# Side-chain changes in a minibinder against Methanosarcina bacterioferritin

The starting design is a 65-residue minibinder that lays two helices across a largely helical face of bacterioferritin, an iron-storage protein from Methanosarcina.

Target: MKGNEKMIEHLNARLAEELTAINQYFVHAEMCEDWNYKRLGEVVEKRAITEMKHAEKLIERILFLEGRPIVSNLNEITIGSFVPEMHENDRRAEEGAIKGYNESIRLASEIGDNDTKSLLESILKEETEHIDWIEAQLDQISHIGIQNYLAQQIYE

Starting design: QDNDEDADDVYRELAAAFAEFFPELRERMSGGGVDDDSIDRILARVREKITAFFQERIEERRKRR

Folding the sequences together gives this model.
Amino acid sequence: MKGNEKMIEHLNARLAEELTAINQYFVHAEMCEDWNYKRLGEVVEKRAITEMKHAEKLIERILFLEGRPIVSNLNEITIGSFVPEMHENDRRAEEGAIKGYNESIRLASEIGDNDTKSLLESILKEETEHIDWIEAQLDQISHIGIQNYLAQQIYE
Amino acid sequence: QDNDEDADDVYRELAAAFAEFFPELRERMSGGGVDDDSIDRILARVREKITAFFQERIEERRKRR
């Protein structure tokens, strides 16, 4: 089905955000694993895998609309040097993603592309769950201190 | 040919693109104070996991044909 060109442009913008998040979150997950924070590393890796599934759904939607998926674009990757910085960098990435998905959902609604709107809403819900979890981690660090927080991250 | 073969080509292009992203990843990790041996180990594991994921998706799509 030939799709709206602006919608395809938006889907490719979301795809670039997803590819950026995949790289950033996998690096953070493996850094946590390397430090033996295995519980934290497992959760961040699962989030990276979720972003790969988002990229897959976006690619398939772009192809359905007879667009060309652009897989060579990245936005800024920000690698933290320690766990609180990783969480803050990832929180900002999720916040940017939520903003972008809301803009693309608005366009999908305006042009009457309800299948794209429904797909983007399902992804947005997962991004909201991601930022809620990250904010909870930052709150825990604030309440119990970084040493106590990290001690709970060693064992799965 | 059909959307399944187009998707397989996109996934192969994506796997190649991730390899091209690794110089930037290395730069960002080095700027964050990660030592070179740790960077090499981490990026090798990241490459392995990303590659395995998309190769598995290609194989799953081929089985459905």

The binder's first helix runs from target Ile59 and Leu63, past Leu19, to the loop carrying Val71, Leu74 and Ile77. Its second covers target Phe26, Val27 and Met52, with basic side chains reaching nearby acidic residues. All structures and outcomes here are computational predictions, judged at the interface, and none is measured. Each round alters the current lead, initially this design, and its changes are kept only if it becomes the new lead.

## Round 1. Arg28Tyr, Ile42Leu, Arg61Tyr

In the binder, Arg28 rests on target Ile77, Ile42 covers target Val27, Glu30 and Met31, and Arg61 forms a salt bridge with target Glu60. The variant is predicted to bind far more weakly. Tyr28 hydrogen-bonds to the target's Ile77 backbone, Leu42 keeps the same partners, and Tyr61 loses contact. Altered shape at position 42 may matter, but no single change is isolated.

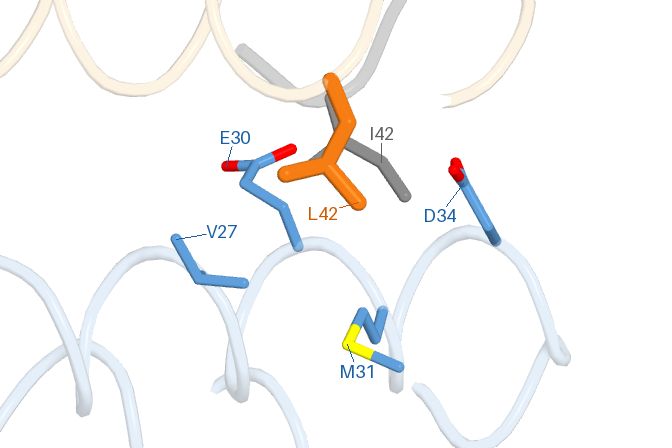
Ile42Leu near target Val27, Glu30 and Met31, with the old side chain gray, the new one orange and target residues blue. Throughout, dashed lines are the polar contacts of just the one model drawn; the text follows the consensus of the predictions, so the two can differ.

## Round 2. Glu13Tyr, Ile42Asn

Binder Glu13 pairs with target Arg68 and touches Val71, while Ile42 occupies the target's Val27–Met31 patch. Computed binding goes down sharply. Tyr13 reaches target Ile59, Leu63 and Pro69 but gives up the salt bridge, and Asn42 retains only target Glu30. A small polar amide probably covers this mostly nonpolar patch poorly.

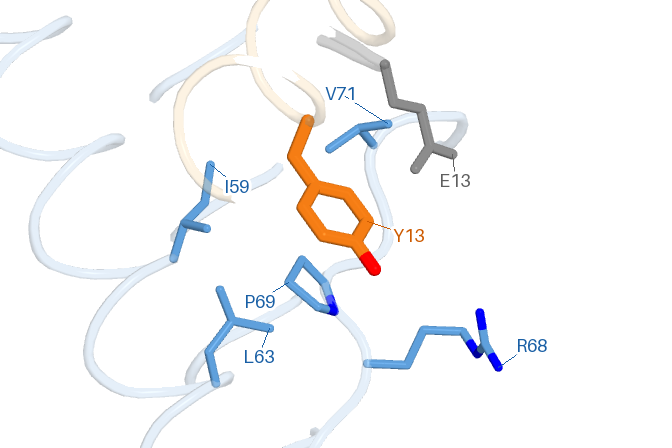
Glu13Tyr among target Ile59, Leu63, Arg68, Pro69 and Val71.

## Round 3. Tyr11Phe, Ser38Pro, Leu43Val

Binder Tyr11 hydrogen-bonds to target Glu56 and leans on Ile59; Ser38 and Leu43 graze target Asp34 and Val27, respectively. Predicted binding is reduced. Phe11 preserves the packing but has no hydroxyl for the hydrogen bond, Pro38 stays marginal, and Val43 loses contact. The missing bond may contribute, as may loss of binder Glu13's salt bridge.

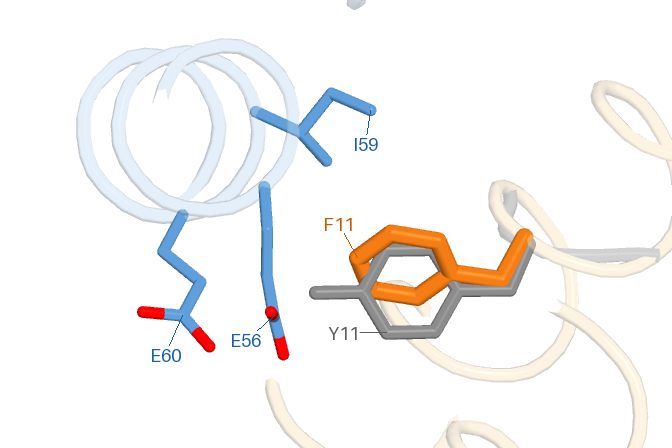
Tyr11Phe beside target Glu56, Ile59 and Glu60.

## Round 4. Phe18Trp, Phe21Tyr, Phe53His

Binder Phe18 contacts target Leu19, Ile22 and Asn23; Phe21, target Ser72 and Leu74; and Phe53, target Met52 and Lys53. Predicted binding is essentially unchanged. Trp18 hydrogen-bonds to target Asn23 and Tyr21 to the Val71 backbone, while His53 meets target Phe26, Ile49 and Met52. The new bonds may only repay the cost of shedding water.

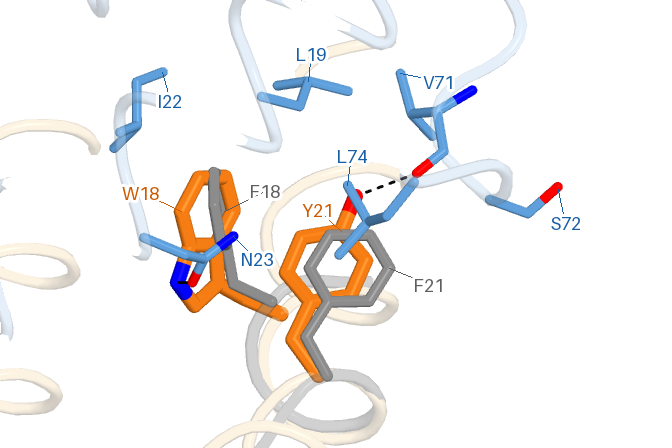
Phe18Trp and Phe21Tyr near target Leu19, Asn23, Val71 and Leu74.

## Round 5. Leu25Phe, Ile42Val, Arg57Asn

Binder Leu25 touches target Asn23, Val27 and Ile77, Ile42 lies on the adjoining patch, and Arg57 pairs with target Glu56. These changes are predicted to destabilize the complex greatly. Phe25 trades target Val27 for Leu74, Val42 keeps its partners, and Asn57 replaces the salt bridge with a hydrogen bond. Thinner coverage of target Val27 is one possible cause.

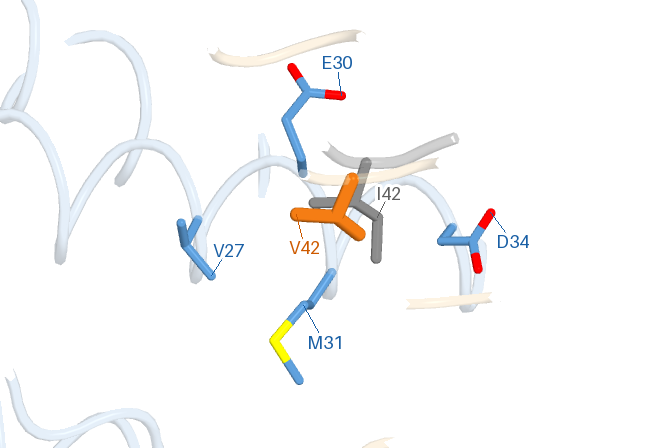
Ile42Val against target Val27, Glu30 and Met31.

## Round 6. Leu25Glu, Arg28Leu

Binder Leu25 and Arg28 share target Ile77, with Leu25 also contacting target Asn23 and Val27. Computed binding stays about level. Glu25 gives up target Val27 but hydrogen-bonds to Asn23, and Leu28 extends to target Ile79. These gains may balance the lost packing.

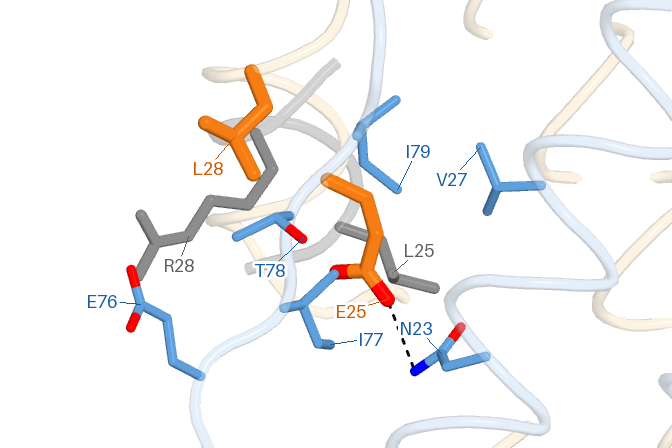
Leu25Glu and Arg28Leu near target Asn23, Val27, Ile77 and Ile79.

## Round 7. Leu14Lys, Ile42Leu, Ile50Val

Binder Leu14 sits against target Leu19 and Val71, Ile42 against target Val27, Glu30 and Met31, and Ile50 against target Ile22 and Phe26. The design is predicted to bind much more weakly. Its placement is too uncertain to assign contacts, though disturbing several nonpolar sites together could plausibly unseat it.

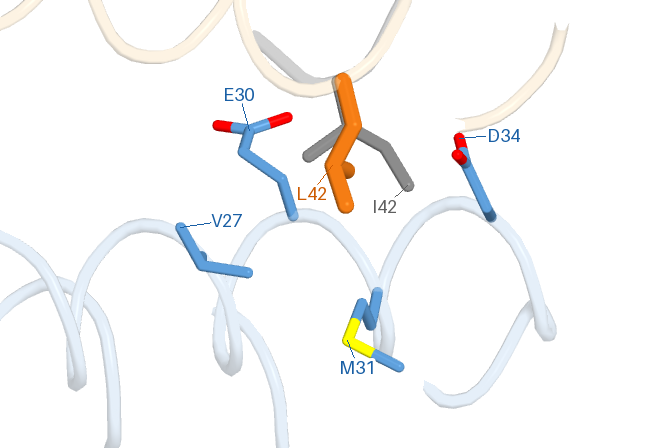
Ile42Leu with target Val27, Glu30, Met31 and Asp34.

## Round 8. Leu14Lys, Arg45Lys

Binder Leu14 contacts target Leu19 and Val71, and Arg45 forms a salt bridge with target Glu30. Predicted binding is greatly reduced. Lys14 keeps both partners but brings a positive charge to them, while Lys45 touches target Glu30 without the salt bridge. Either effect could be responsible.

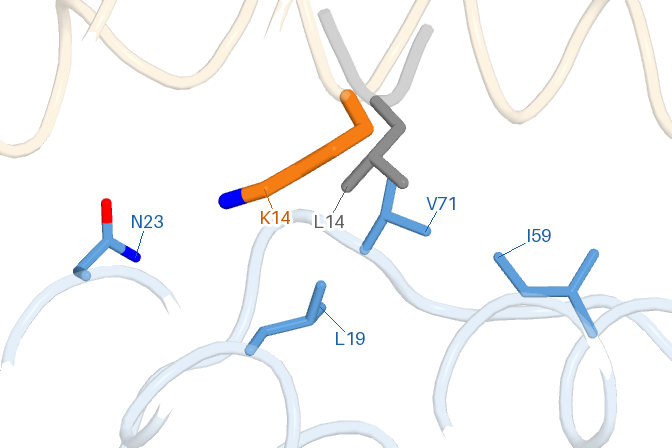
Leu14Lys near target Leu19, Asn23, Ile59 and Val71.

## Round 9. Glu13Ile, Phe22Tyr, Val46Tyr

Binder Glu13 pairs with target Arg68, Phe22 has no stable target partner, and Val46 nestles against target Phe26, Val27 and Glu30. Computed binding goes down. Ile13 loses the salt bridge, and Tyr22 stays off the interface. Tyr46 hydrogen-bonds to target Asn23 but leaves Val27 and Glu30, suggesting that the ring is too large for valine's site.

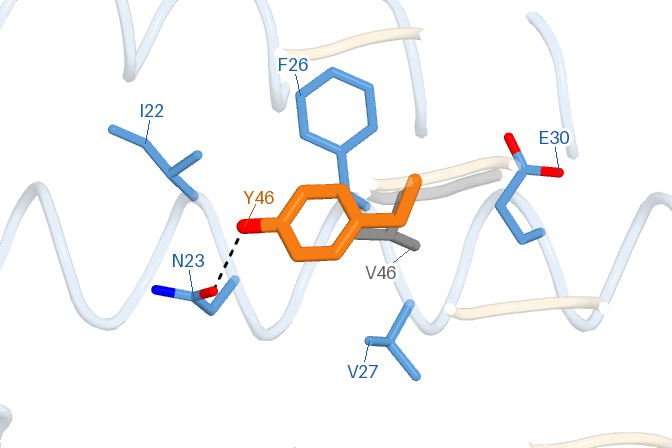
Val46Tyr among target Asn23, Phe26, Val27 and Glu30.

## Round 10. Phe18Met, Phe21Ile, Phe54Trp

Binder Phe18 lies on target Leu19, Ile22 and Asn23, Phe21 on target Ser72 and Leu74, and Phe54 on target Met52. This variant is predicted to bind more tightly and becomes the current lead. Met18 only brushes target Asn23, Ile21 contacts target Leu74 and Ile77, and Trp54 spans target Met52 and Ala55. Less bulk on the first helix and more on the second may fit better, although the contributions cannot be separated.

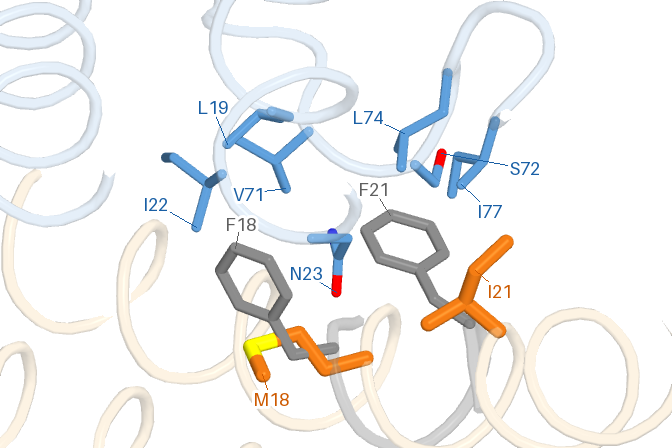
Phe21Ile and Phe18Met near target Leu19, Asn23, Leu74 and Ile77.

## Round 11. Ser38Thr, Arg61Asn

Binder Ser38 skims target Asp34, and Arg61 pairs with target Glu60. Predicted binding is improved, and both changes enter the lead. Thr38 remains peripheral, Asn61 makes no lasting contact, and binder Asp6 now meets target Leu63. The contacts do not clearly explain the gain, but the salt bridge appears dispensable.

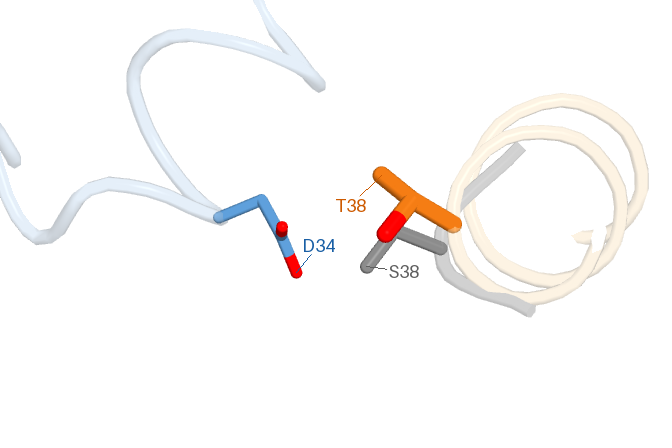
Ser38Thr beside target Asp34.

## Round 12. Ala15Ile, Gly32Ile, Arg57Glu

Binder Ala15 has no regular target contact, Gly32 just reaches target Ser81, and Arg57 pairs with target Glu56. The changes are predicted to stabilize the complex, giving a new lead. Ile15 stays off the interface, Ile32 rests on target Ser81, and binder Trp54 extends to target Glu56. Added packing or firmer helices may outweigh the likely repulsion between binder Glu57 and target Glu56.

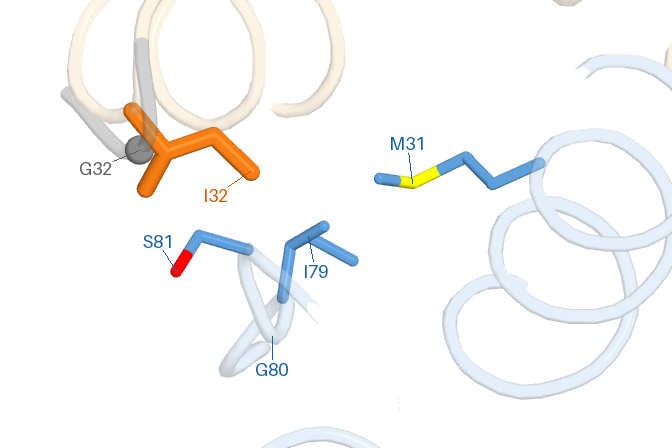
Gly32Ile near target Met31, Ile79, Gly80 and Ser81.

## Round 13. Val10Ile, Leu14Asp, Glu24His

Binder Val10 contacts target Ile59 and Pro69, Leu14 contacts target Leu19 and Val71, and Glu24 grazes target Ile77. Computed binding hardly moves. Ile10 keeps its partners, Asp14 retains only target Val71, and His24 loses contact. Binder Glu13 regains its salt bridge to target Arg68, perhaps compensating. Position 14 apparently can tolerate a charge in this setting.

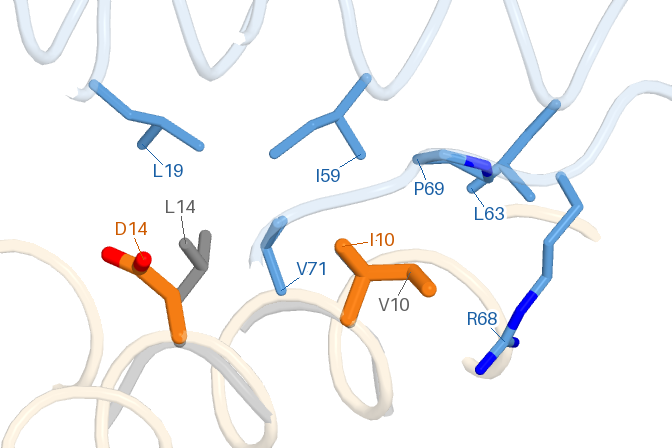
Val10Ile and Leu14Asp near target Leu19, Ile59, Pro69 and Val71.

## Round 14. Glu13Leu, Ile21Gln, Glu24Arg

In the current lead, Glu13 and Glu24 lightly touch target Val71 and Ile77, respectively, and Ile21 rests on target Leu74. The variant is predicted to bind more weakly. Leu13 remains marginal, Gln21 stays on target Leu74, and Arg24 hydrogen-bonds to the target's Asn75 backbone. Glutamine may suit this nonpolar partner less well, and binder Trp54 also loses target Ala55.

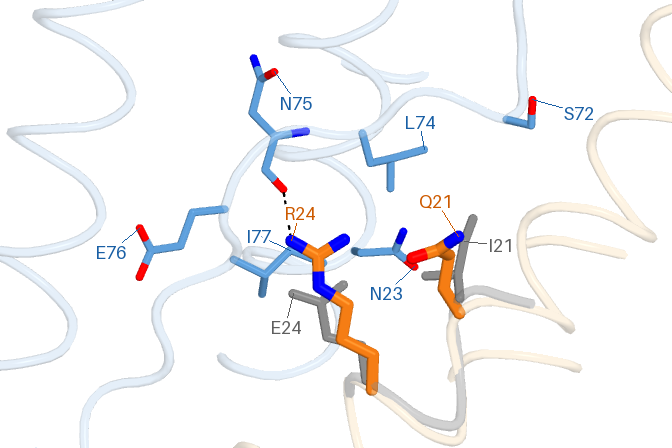
Ile21Gln and Glu24Arg beside target Leu74, Asn75 and Ile77.

## Round 15. Arg28Leu, Phe53Tyr

Binder Arg28 now pairs with target Glu76, hydrogen-bonds to the Ile77 backbone and touches Ile79. Binder Phe53 covers target Ile49, Met52 and Lys53. Predicted binding is about the same. Leu28 substitutes packing on target Ile77 and Ile79 for the polar bonds, while Tyr53 leaves target Ile49 and hydrogen-bonds to Glu56. The exchanges seem roughly even.

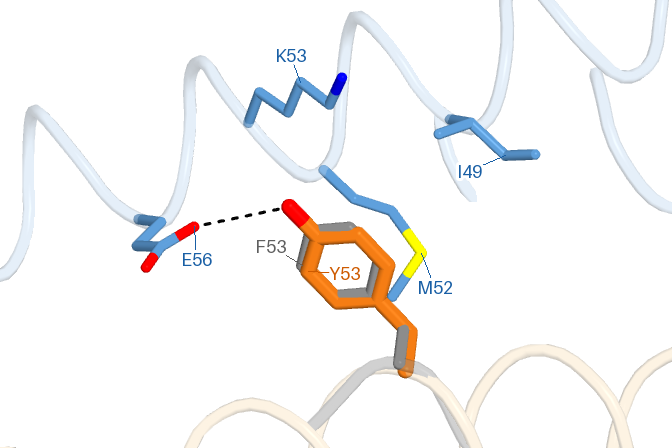
Phe53Tyr near target Ile49, Met52, Lys53 and Glu56.

## Round 16. Ile39Thr, Phe53Tyr

Binder Ile39 has no persistent target partner, whereas Phe53 contacts target Ile49, Met52 and Lys53. The predicted stability of the complex is little altered. Thr39 stays uninvolved, and Tyr53 again bonds to target Glu56. Losing target Ile49 and Lys53, along with binder Trp54's contact with target Ala55, may cancel the benefit.

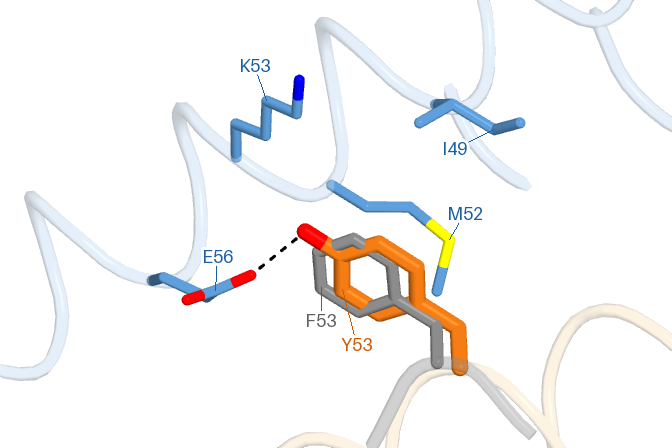
Phe53Tyr with target Ile49, Met52, Lys53 and Glu56.

## Round 17. Asp6Leu, Ser30Arg

Binder Asp6 touches target Leu63, and Ser30 makes no steady contact. Computed binding holds near its previous level. Leu6 meets the same leucine and Arg30 finds no partner. This edge of the interface is probably too exposed to reward a nonpolar replacement.

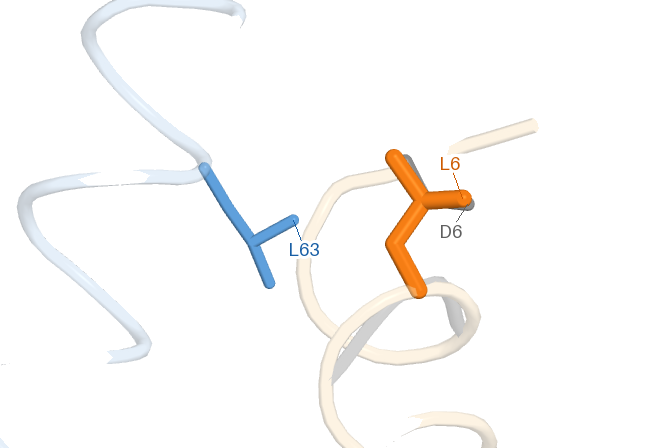
Asp6Leu beside target Leu63.

## Round 18. Arg41Lys, Phe53Tyr

Binder Arg41 forms a salt bridge with target Asp34, and Phe53 lies across target Ile49, Met52 and Lys53. Predicted binding is effectively unchanged. Lys41 preserves the bridge, suggesting that either base serves. Tyr53 bonds to target Glu56 but packs only on Met52, again apparently an even trade.

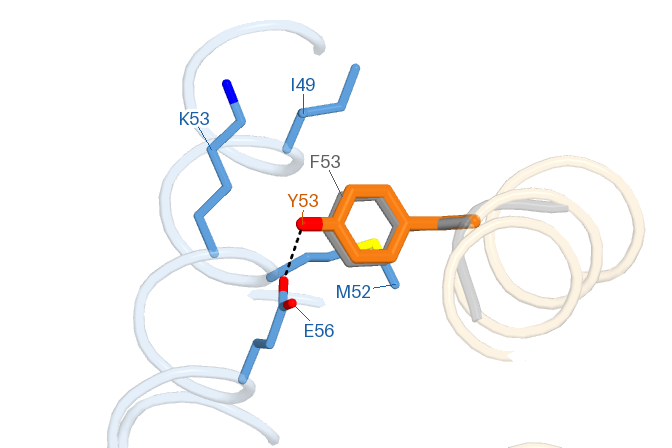
Phe53Tyr alongside target Ile49, Met52, Lys53 and Glu56.

## The final design and what the target favors

The best design comes from round 12 and carries Ala15Ile, Phe18Met, Phe21Ile, Gly32Ile, Ser38Thr, Phe54Trp, Arg57Glu and Arg61Asn. It is predicted to bind far more tightly than the start, with a confidently modelled interface.

Final design: QDNDEDADDVYRELIAAMAEIFPELRERMSGIGVDDDTIDRILARVREKITAFWQEEIEENRKRR

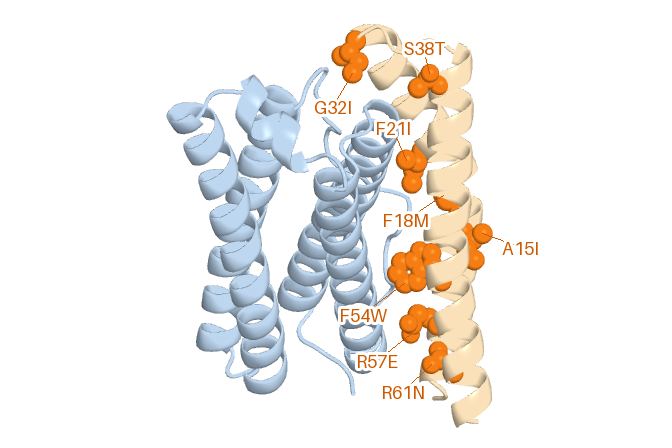
The final complex, with the target pale blue, the binder pale orange and side chains that differ from the start as orange spheres.

The predictions favor a nonpolar core on the binder's second helix: Ile42 and compact Val46 around target Val27, Ile50 on target Ile22 and Phe26, and aromatic rings at 53 and 54 over target Met52, with tryptophan at 54. Binder Arg45 and Lys49 supply positive charge for target Glu30 and Glu45, and either arginine or lysine at 41 serves target Asp34. Salt bridges from binder positions 57 and 61 appear unnecessary.

On the first helix, the favored design places Val10 and Tyr11 on target Ile59, Leu14 on target Leu19 and Val71, and flexible methionine at 18. Aliphatic side chains at 21, 25 and 32 meet the target loop from Leu74 to Ser81, where position 28 accepts arginine or leucine.

The predictions argue against replacing binder Ile42 or Glu13, placing lysine at 14 or enlarging Val46 to tyrosine, although each was tried only alongside other changes. Extra hydrogen bonds gained at the expense of packing bring no clear predicted benefit.